Shaping a nanobody against HlyU

The target is the bacterial transcriptional activator HlyU, possibly just one domain of it: MSFLKRLFGGGGGGEAAEPGNAAPAKQVEHKGFTISATPYKADGQYQTCGVVSKEVDGVVKEHKFIRADRFAGLDDAVDISIKKGIQLVDEQGERIFG

The starting design is a nanobody of 125 residues: QVQLQESGGGLVQAGGSLRLSCAASGRTVSSLIIGWYRQAPGKEREFVATIADGGYTDYADSVKGRFTISRDNAKNTVYLQMNSLKPEDTAVYYCAAVPPDDVYGYNRARYYAYWGQGTQVTVSS

Structure prediction before any mutation:
Amino acid sequence: MSFLKRLFGGGGGGEAAEPGNAAPAKQVEHKGFTISATPYKADGQYQTCGVVSKEVDGVVKEHKFIRADRFAGLDDAVDISIKKGIQLVDEQGERIFG
Amino acid sequence: QVQLQESGGGLVQAGGSLRLSCAASGRTVSSLIIGWYRQAPGKEREFVATIADGGYTDYADSVKGRFTISRDNAKNTVYLQMNSLKPEDTAVYYCAAVPPDDVYGYNRARYYAYWGQGTQVTVSS
Repeated sequence: MSFLKRLFGGGGGGEAAEPGNAAPAKQVEHKGFTISATPYKADGQYQTCGVVSKEVDGVVKEHKFIRADRFAGLDDAVDISIKKGIQLVDEQGERIFG
Repeated sequence: QVQLQESGGGLVQAGGSLRLSCAASGRTVSSLIIGWYRQAPGKEREFVATIADGGYTDYADSVKGRFTISRDNAKNTVYLQMNSLKPEDTAVYYCAAVPPDDVYGYNRARYYAYWGQGTQVTVSS
């Protein structure tokens, strides 16, 4: 898995290499949106974090989110990040880009 | 509740560096999502960088690799180190803040509740 533009952790796991470069741990498609899980390590746990994106009229729009949930395991943080992204799309659709 | 005051702006030649400061009061910076935005004349405010309450950072593509956001909890201050400055970085820079439980979209200005007054950065060629 390439982590160059996709490194885990908020601004990076060790924090030096992660600002905006973290590779998504998982991506899914939902109703024409791409949901990317980008959890990061904070205080020995993984913070729920992700991106909802969609190409609208030739422009990729992004809503970048952090949620309060933290998990000891990376897989749990990934799963919840995806679920939260799906929830955002279901509740707000393209309004998340406004 | 939360007050923000920017400082450190000024005139600098292209290729130069500046460090902006955002001093907060009312709440600790470690309990807030802090963002930097900038606005050039005739343009809309645009996202520059963020630091989350857990220490996570992210940047606009146009500044990645040149700008670094950081936090000093003892001084209750967030910094924006701006290196390799270009004329297109000329703008008023604003510090903005929001508690994490009030916002989900950290790269969108509408999610920030508190704003500073701004500090001018001018980059001459």

The site combines target strands around Y40 and E62 to I66 with the chain's end, R95 to G98. From the nanobody's CDR2 loop, Y56 rests on target Y40, C49 and I66, while D58 forms a salt bridge with target K64. Its CDR3 loop follows the K64 strand and reaches the chain's end.

Every structure and effect here comes from a computer model's view of the interface, not from measurement. Each step mutates the parent, the best nanobody so far, and numbering is sequential along each chain.

What happens with G to Y at position 54 and R to L at position 110? G54 grazes target A42 and R70, and R110 hydrogen bonds to the target backbone at R95 and G98.

Result: The pair is predicted to diminish binding sharply, leaving no reliable placement. Leucine cannot make arginine's side-chain bonds and tyrosine may crowd its neighbours, so either could be responsible.

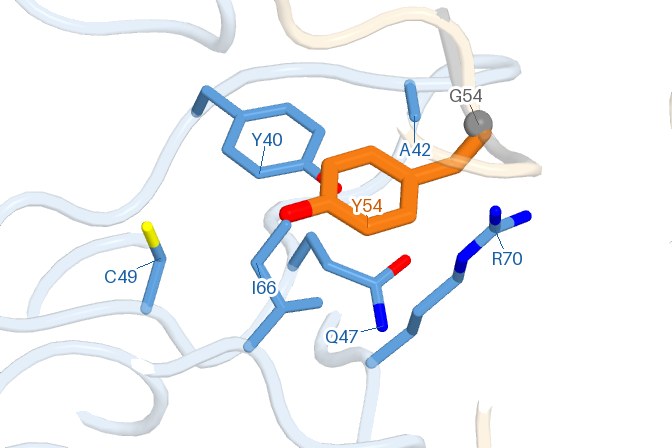
G to Y at position 54, overlaid on the parent's pose, with the old residue gray, the new one orange, and target residues including A42 and R70 blue. These views use one predicted model apiece and draw its polar contacts as dashes; the text goes by what most predictions agree on, which may be fewer bonds.

What about R to H at position 110 alone, replacing the arginine that bonds to target R95 and G98?

Result: Predicted binding diminishes, and the pose becomes uncertain. Histidine is shorter and mostly neutral, so it probably serves those backbone oxygens less well.

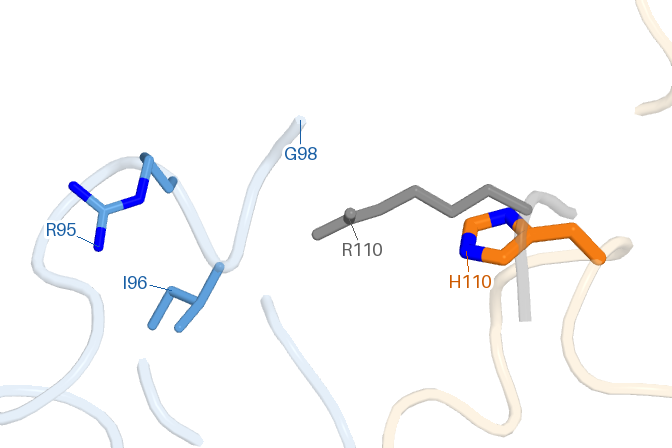
R to H at position 110, beside target R95, I96 and G98.

How does Y to F at position 106 fare? Y106 pairs its backbone with target K64 and lies against K64, F65 and I66.

Result: Removing just the hydroxyl is predicted to diminish binding greatly. No dependable pose emerges, and the parent's contacts do not explain the loss.

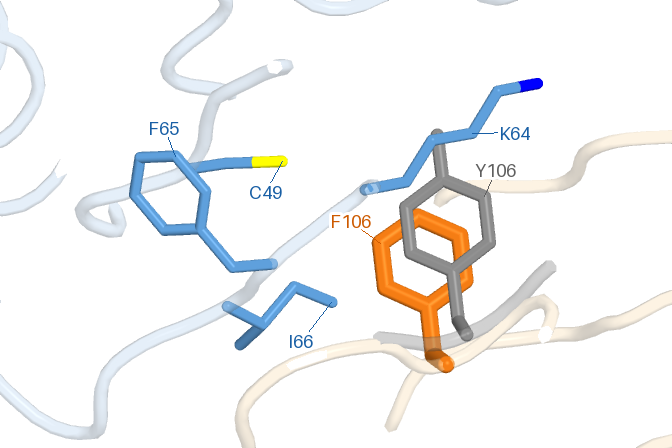
Y to F at position 106, with target K64, F65 and I66.

What does N to Y at position 107 do? N107 leans on target K64 and hydrogen bonds to the backbone of E62 and K64.

Result: Binding is predicted to diminish steeply, with no settled pose. Asparagine's compact amide suits a strand edge, and a long aromatic side chain probably cannot reproduce its bonds.

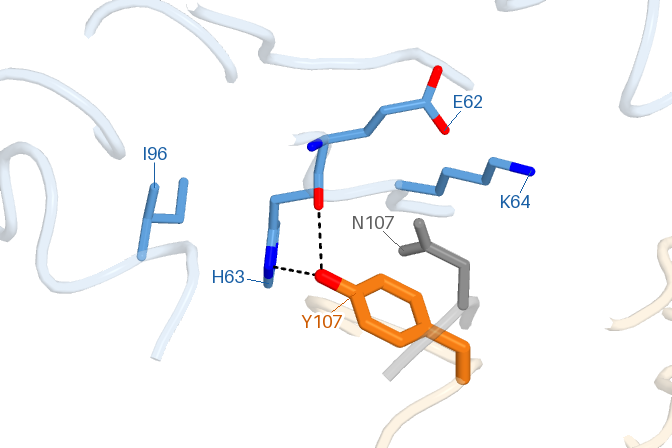
N to Y at position 107, near target E62, H63 and K64.

What follows from Y to A at position 56 with R to I at position 110? Y56 covers target Y40, C49 and I66, while R110 bonds to target R95 and G98.

Result: Together they are predicted to diminish binding severely, and the placement is unclear. Lost ring packing and lost hydrogen bonds may both contribute.

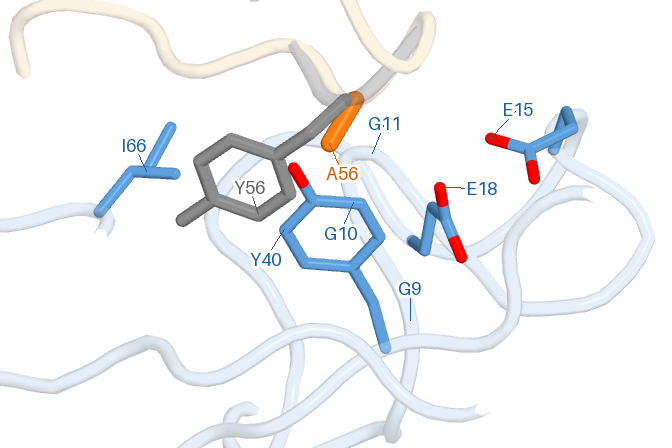
Y to A at position 56, overlaid on the parent's pose, with target residues including Y40 and I66.

What about A to L at position 52, Y to W at position 59 and Y to L at position 111? A52 skims target Y40 and I66, Y59 brushes target K64, and Y111 rests on target H63.

Result: Modelled binding diminishes greatly, without a trustworthy pose. Extra bulk in CDR2 and loss of the ring against target H63 are both plausible causes.

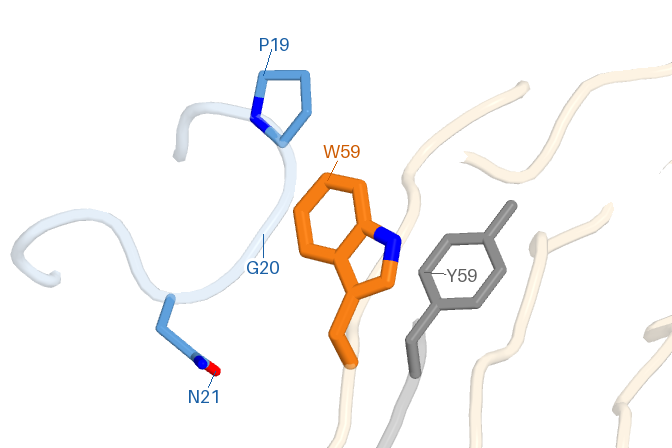
Y to W at position 59, near target P19, G20 and N21.

What comes of I to L at position 33, I to V at position 34 and T to R at position 57? Neither CDR1 isoleucine touches the target consistently, and T57 only grazes target P19 and G20.

Result: This set is predicted to boost binding and becomes the parent. L33 lightly touches target I66, V34 and R57 make no lasting contact, and the backbone of nanobody G105 gains a hydrogen bond to target H63. The benefit may come indirectly from loop positioning, and no single mutation can claim it.

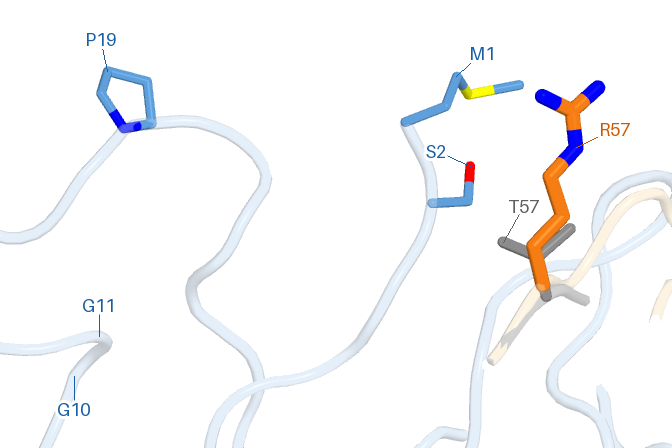
T to R at position 57, with target G10, G11 and P19.

How do R to T at position 57, V to I at position 103 and Y to W at position 106 fare? R57 has no regular partner, V103 brushes target I66, and Y106 lies along target K64 to I66.

Result: They are predicted to diminish binding strongly, with no reliable pose. Since phenylalanine also loses at 106, a specific need for tyrosine is plausible, though not isolated here.

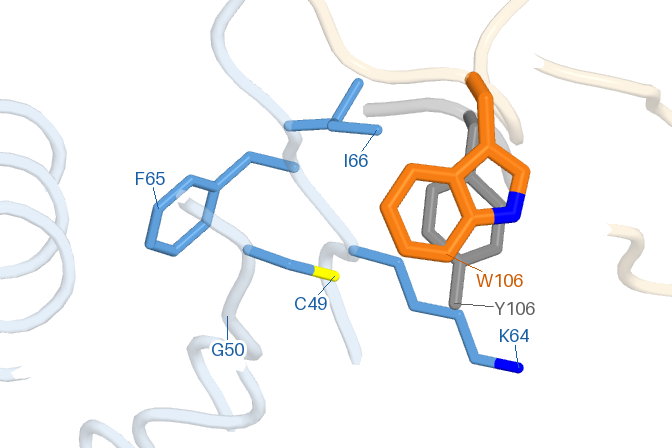
Y to W at position 106, beside target C49, K64, F65 and I66.

What does N to Y at position 107 do in this parent? N107 still bonds to the target backbone at E62 and K64.

Result: Again, predicted binding diminishes sharply and the pose is unresolved. The repeat suggests that the amide matters in both backgrounds.

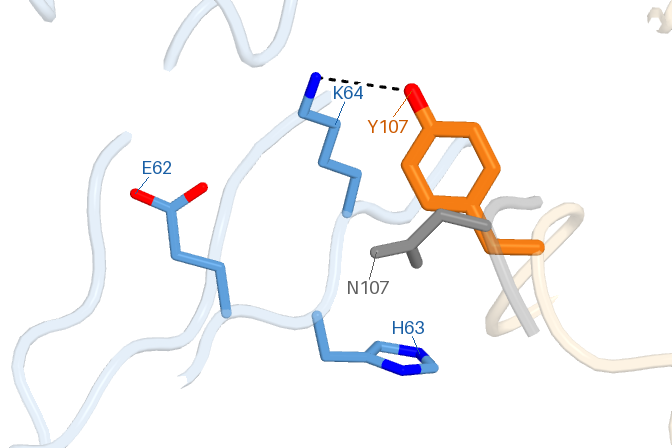
N to Y at position 107, alongside target E62, H63 and K64.

What about P to M at position 100 with G to S at position 105? P100 skims target A68, and the G105 backbone hydrogen bonds to target H63.

Result: The pair is predicted to boost binding, and both mutations carry forward. M100 brushes target Y40 and I66, while S105 nestles against target H63 and bonds to the K64 backbone. Target R67 gains a hydrogen bond to the backbone of nanobody Y104 but loses a salt bridge with nanobody D102. Serine's small hydroxyl may secure the loop to the strand, although methionine could also contribute.

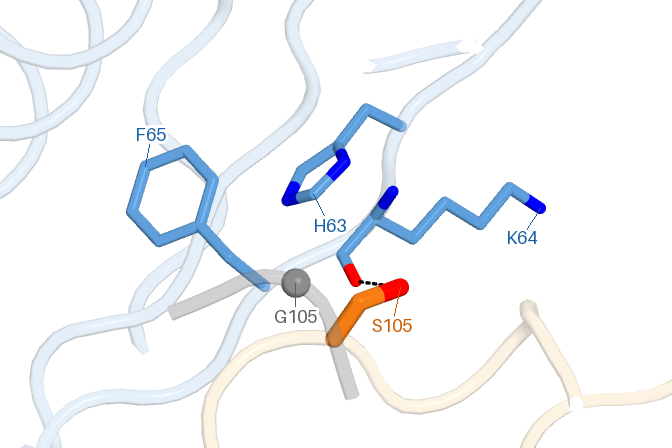
G to S at position 105, with target H63, K64 and F65.

What happens with S to G at position 105 and R to E at position 110? S105 engages target H63 and K64, while R110 now only grazes target G98.

Result: Binding is predicted to diminish greatly. G105 keeps faint strand contacts, E110 has no steady partner, and nanobody R108 loses its packing on target F97 and its bond to G98. New contacts from nanobody V103 and Y111 do not compensate. Besides the missing hydroxyl, a negative charge may be unwelcome near the target's terminal carboxylate.

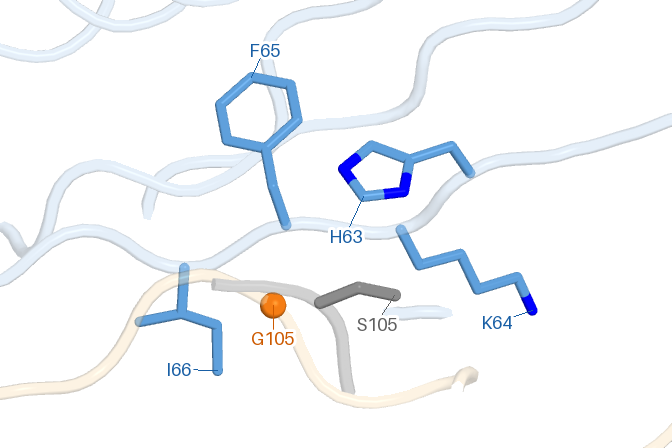
S to G at position 105, beside target H63 to I66.

And S to G at position 105 with R to T at position 57? S105 holds target H63 and K64, and R57 now rests on target P19.

Result: This pairing is predicted to diminish binding. G105 only skims the strand and T57 grazes target P19 and G20, though nanobody V103 settles against target R67. Either loosened contact could explain the loss.

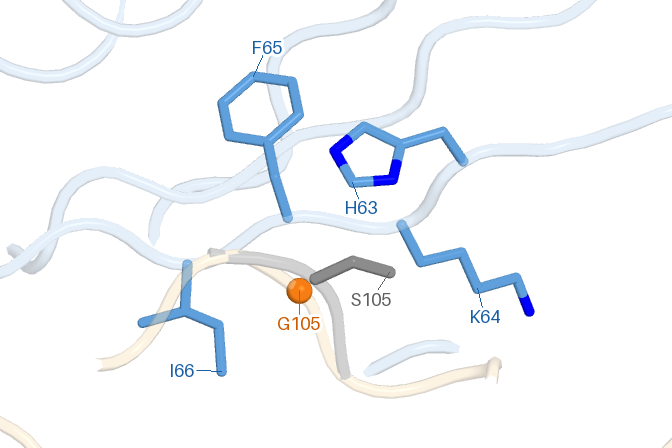
S to G at position 105, facing target H63, K64, F65 and I66.

What does R to E at position 57 do, reversing the charge of the residue against target P19?

Result: Predicted binding is essentially unchanged, and the parent stays. E57 makes no lasting contact, and nanobody Y104 loses its backbone bond to target R67. Position 57 seems tolerant, which points toward serine's removal as the previous step's main cost.

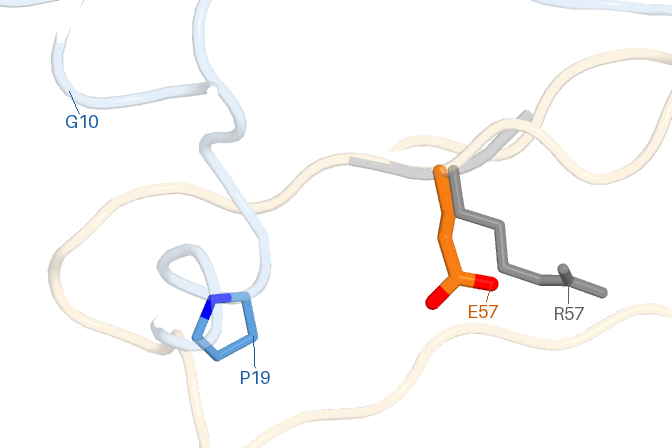
R to E at position 57, near target G10 and P19.

How does S to T at position 105 fare? The serine sits against target H63 and bonds to the K64 backbone.

Result: One added methyl group is predicted to diminish binding sharply. T105 touches and hydrogen bonds to target H63, and nanobody V103 meets target R67, but the bond from 105 to target K64 is gone. Branching may turn the hydroxyl away from the backbone, whereas glycine has no hydroxyl to offer.

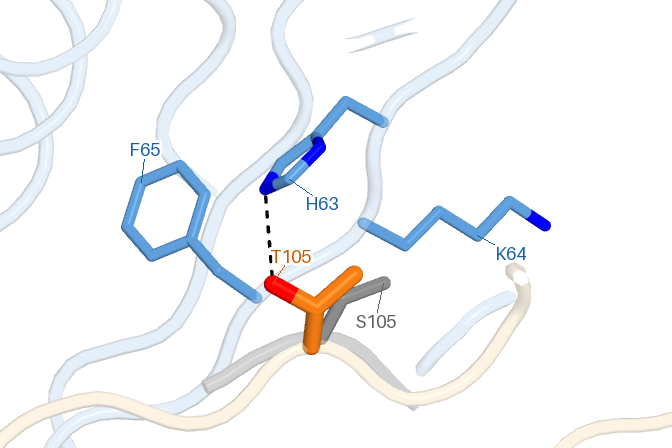
S to T at position 105, with target H63, K64 and F65.

What about R to Y at position 108? R108 lies on target F97 and hydrogen bonds to the backbone of I96, F97 and G98.

Result: Tyrosine is predicted to boost binding and joins the parent. Y108 bonds to the target backbone at E62 and fits against H63, F97 and G98. Its ring and hydroxyl appear to bridge the strand and the chain's end.

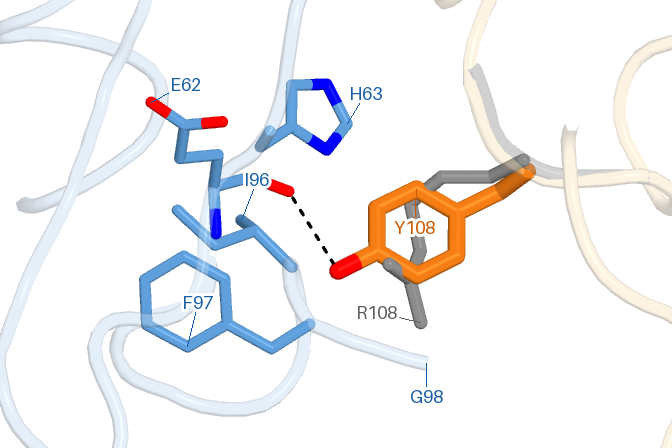
R to Y at position 108, among target E62, H63, F97 and G98.

What follows from Y to F at position 59, S to D at position 105 and N to T at position 107? Y59 brushes target K64, S105 bonds to that residue's backbone, and N107 bonds to the target backbone at E62 and K64.

Result: Computed binding diminishes greatly. F59 loses contact, D105 bonds to target H63 instead, and T107 merely grazes target K64. Nanobody D53 loses its bond to target Y40, and nanobody Y104 loses contacts with target R67 and L88. The missing strand bonds are a likely cause.

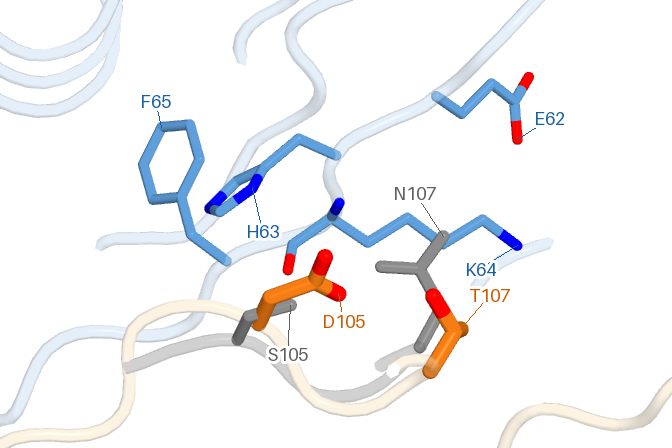
S to D at position 105 and N to T at position 107, along target E62 to F65.

What do D to W at position 58 and Y to K at position 108 do? D58 forms the salt bridge with target K64, and Y108 spans target E62, H63, F97 and G98.

Result: They are predicted to diminish binding severely, leaving no credible pose. Losing the charge pair, the aromatic packing or both could account for it.

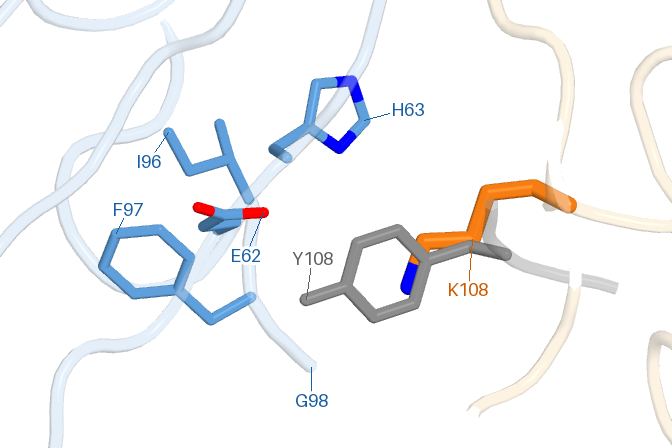
Y to K at position 108, near target E62, H63, F97 and G98.

What about G to L at position 54, Y to G at position 56 and Y to S at position 104? G54 skims target K41 and A42, and Y56 covers target Y40, C49 and I66. Y104 bonds through its backbone to target I66 and R67, rests on R67 and L88, and hydrogen bonds to Q92.

Result: Binding is predicted to diminish steeply, and the nanobody shifts. The new residues make only glancing contacts: L54 with target I80, K83 and K84, G56 with target F71, and S104 with target H63 and I66. The lost rings probably help anchor the pose, though leucine may also disturb it.

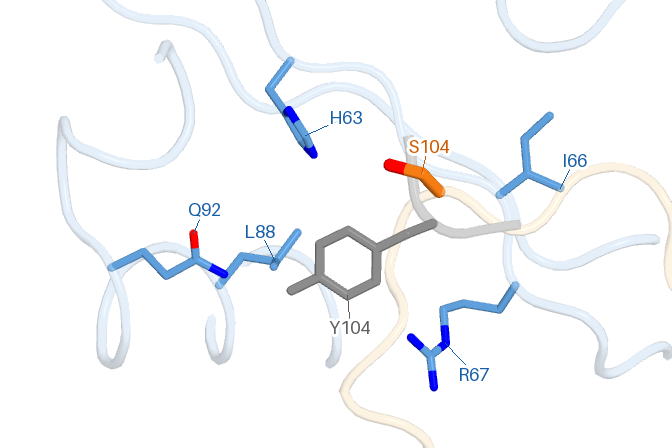
Y to S at position 104, with target I66, R67, L88 and Q92.

How do D to W at position 53, N to E at position 107 and Y to R at position 108 fare? D53 bonds to target Y40 and pairs with R70, close to the like-charged D43. N107 grips the target backbone at E62 and K64, and Y108 bridges the strand and the chain's end.

Result: The combination is predicted to diminish binding greatly, with no clear placement. Arginine at 108 has already scored below tyrosine, tryptophan removes a salt bridge, and glutamate may repel target E62, but their shares cannot be separated.

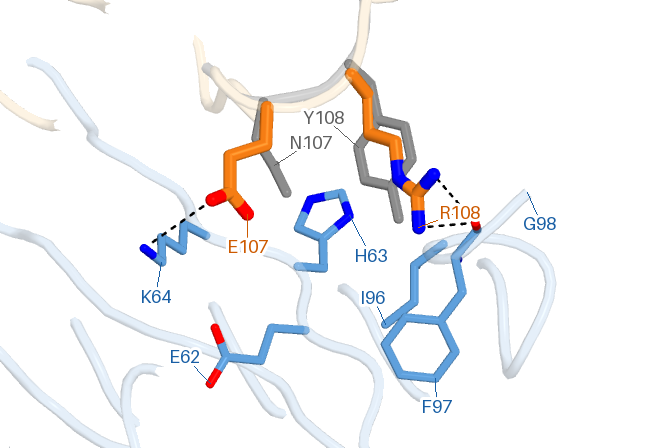
Y to R at position 108 and N to E at position 107, with target E62 to K64 and I96 to G98.

The best design carries L33, V34, R57, M100, S105 and Y108, which together are predicted to boost binding greatly over the start, with a confidently modelled interface.

Its sequence is: QVQLQESGGGLVQAGGSLRLSCAASGRTVSSLLVGWYRQAPGKEREFVATIADGGYRDYADSVKGRFTISRDNAKNTVYLQMNSLKPEDTAVYYCAAVPMDDVYSYNYARYYAYWGQGTQVTVSS

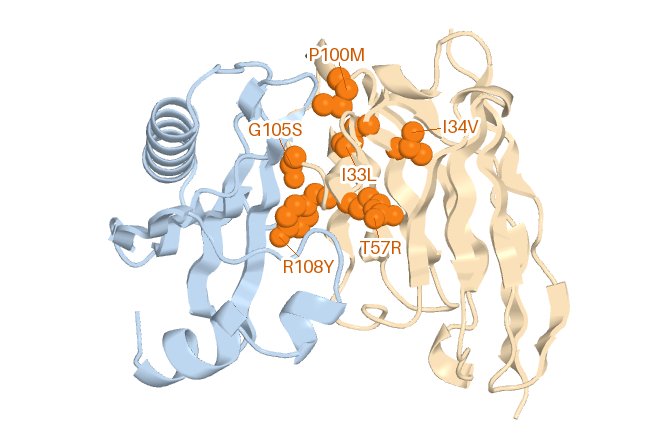
The whole final complex, with the target pale blue, the nanobody pale orange and side chains that differ from the start as orange spheres.

Against this target, the predictions favor a CDR3 that hydrogen bonds along the backbone from E62 to I66. On the nanobody, that means serine at 105, tyrosine at 106 and asparagine at 107, with tyrosine at 108 reaching target H63 and F97. Arginine is preferred at 110, near the target's terminus. Contacts and combined mutations also support, less directly, aromatic rings at 56, 104 and 111, and aspartates at 53 and 58 facing target R70 and K64. Nanobody position 57 accepts either charge. The predictions argue against shrinking those rings, putting bulk at 107, or placing hydrophobic or acidic residues at 110, and even against changes as small as threonine at 105 or phenylalanine at 106.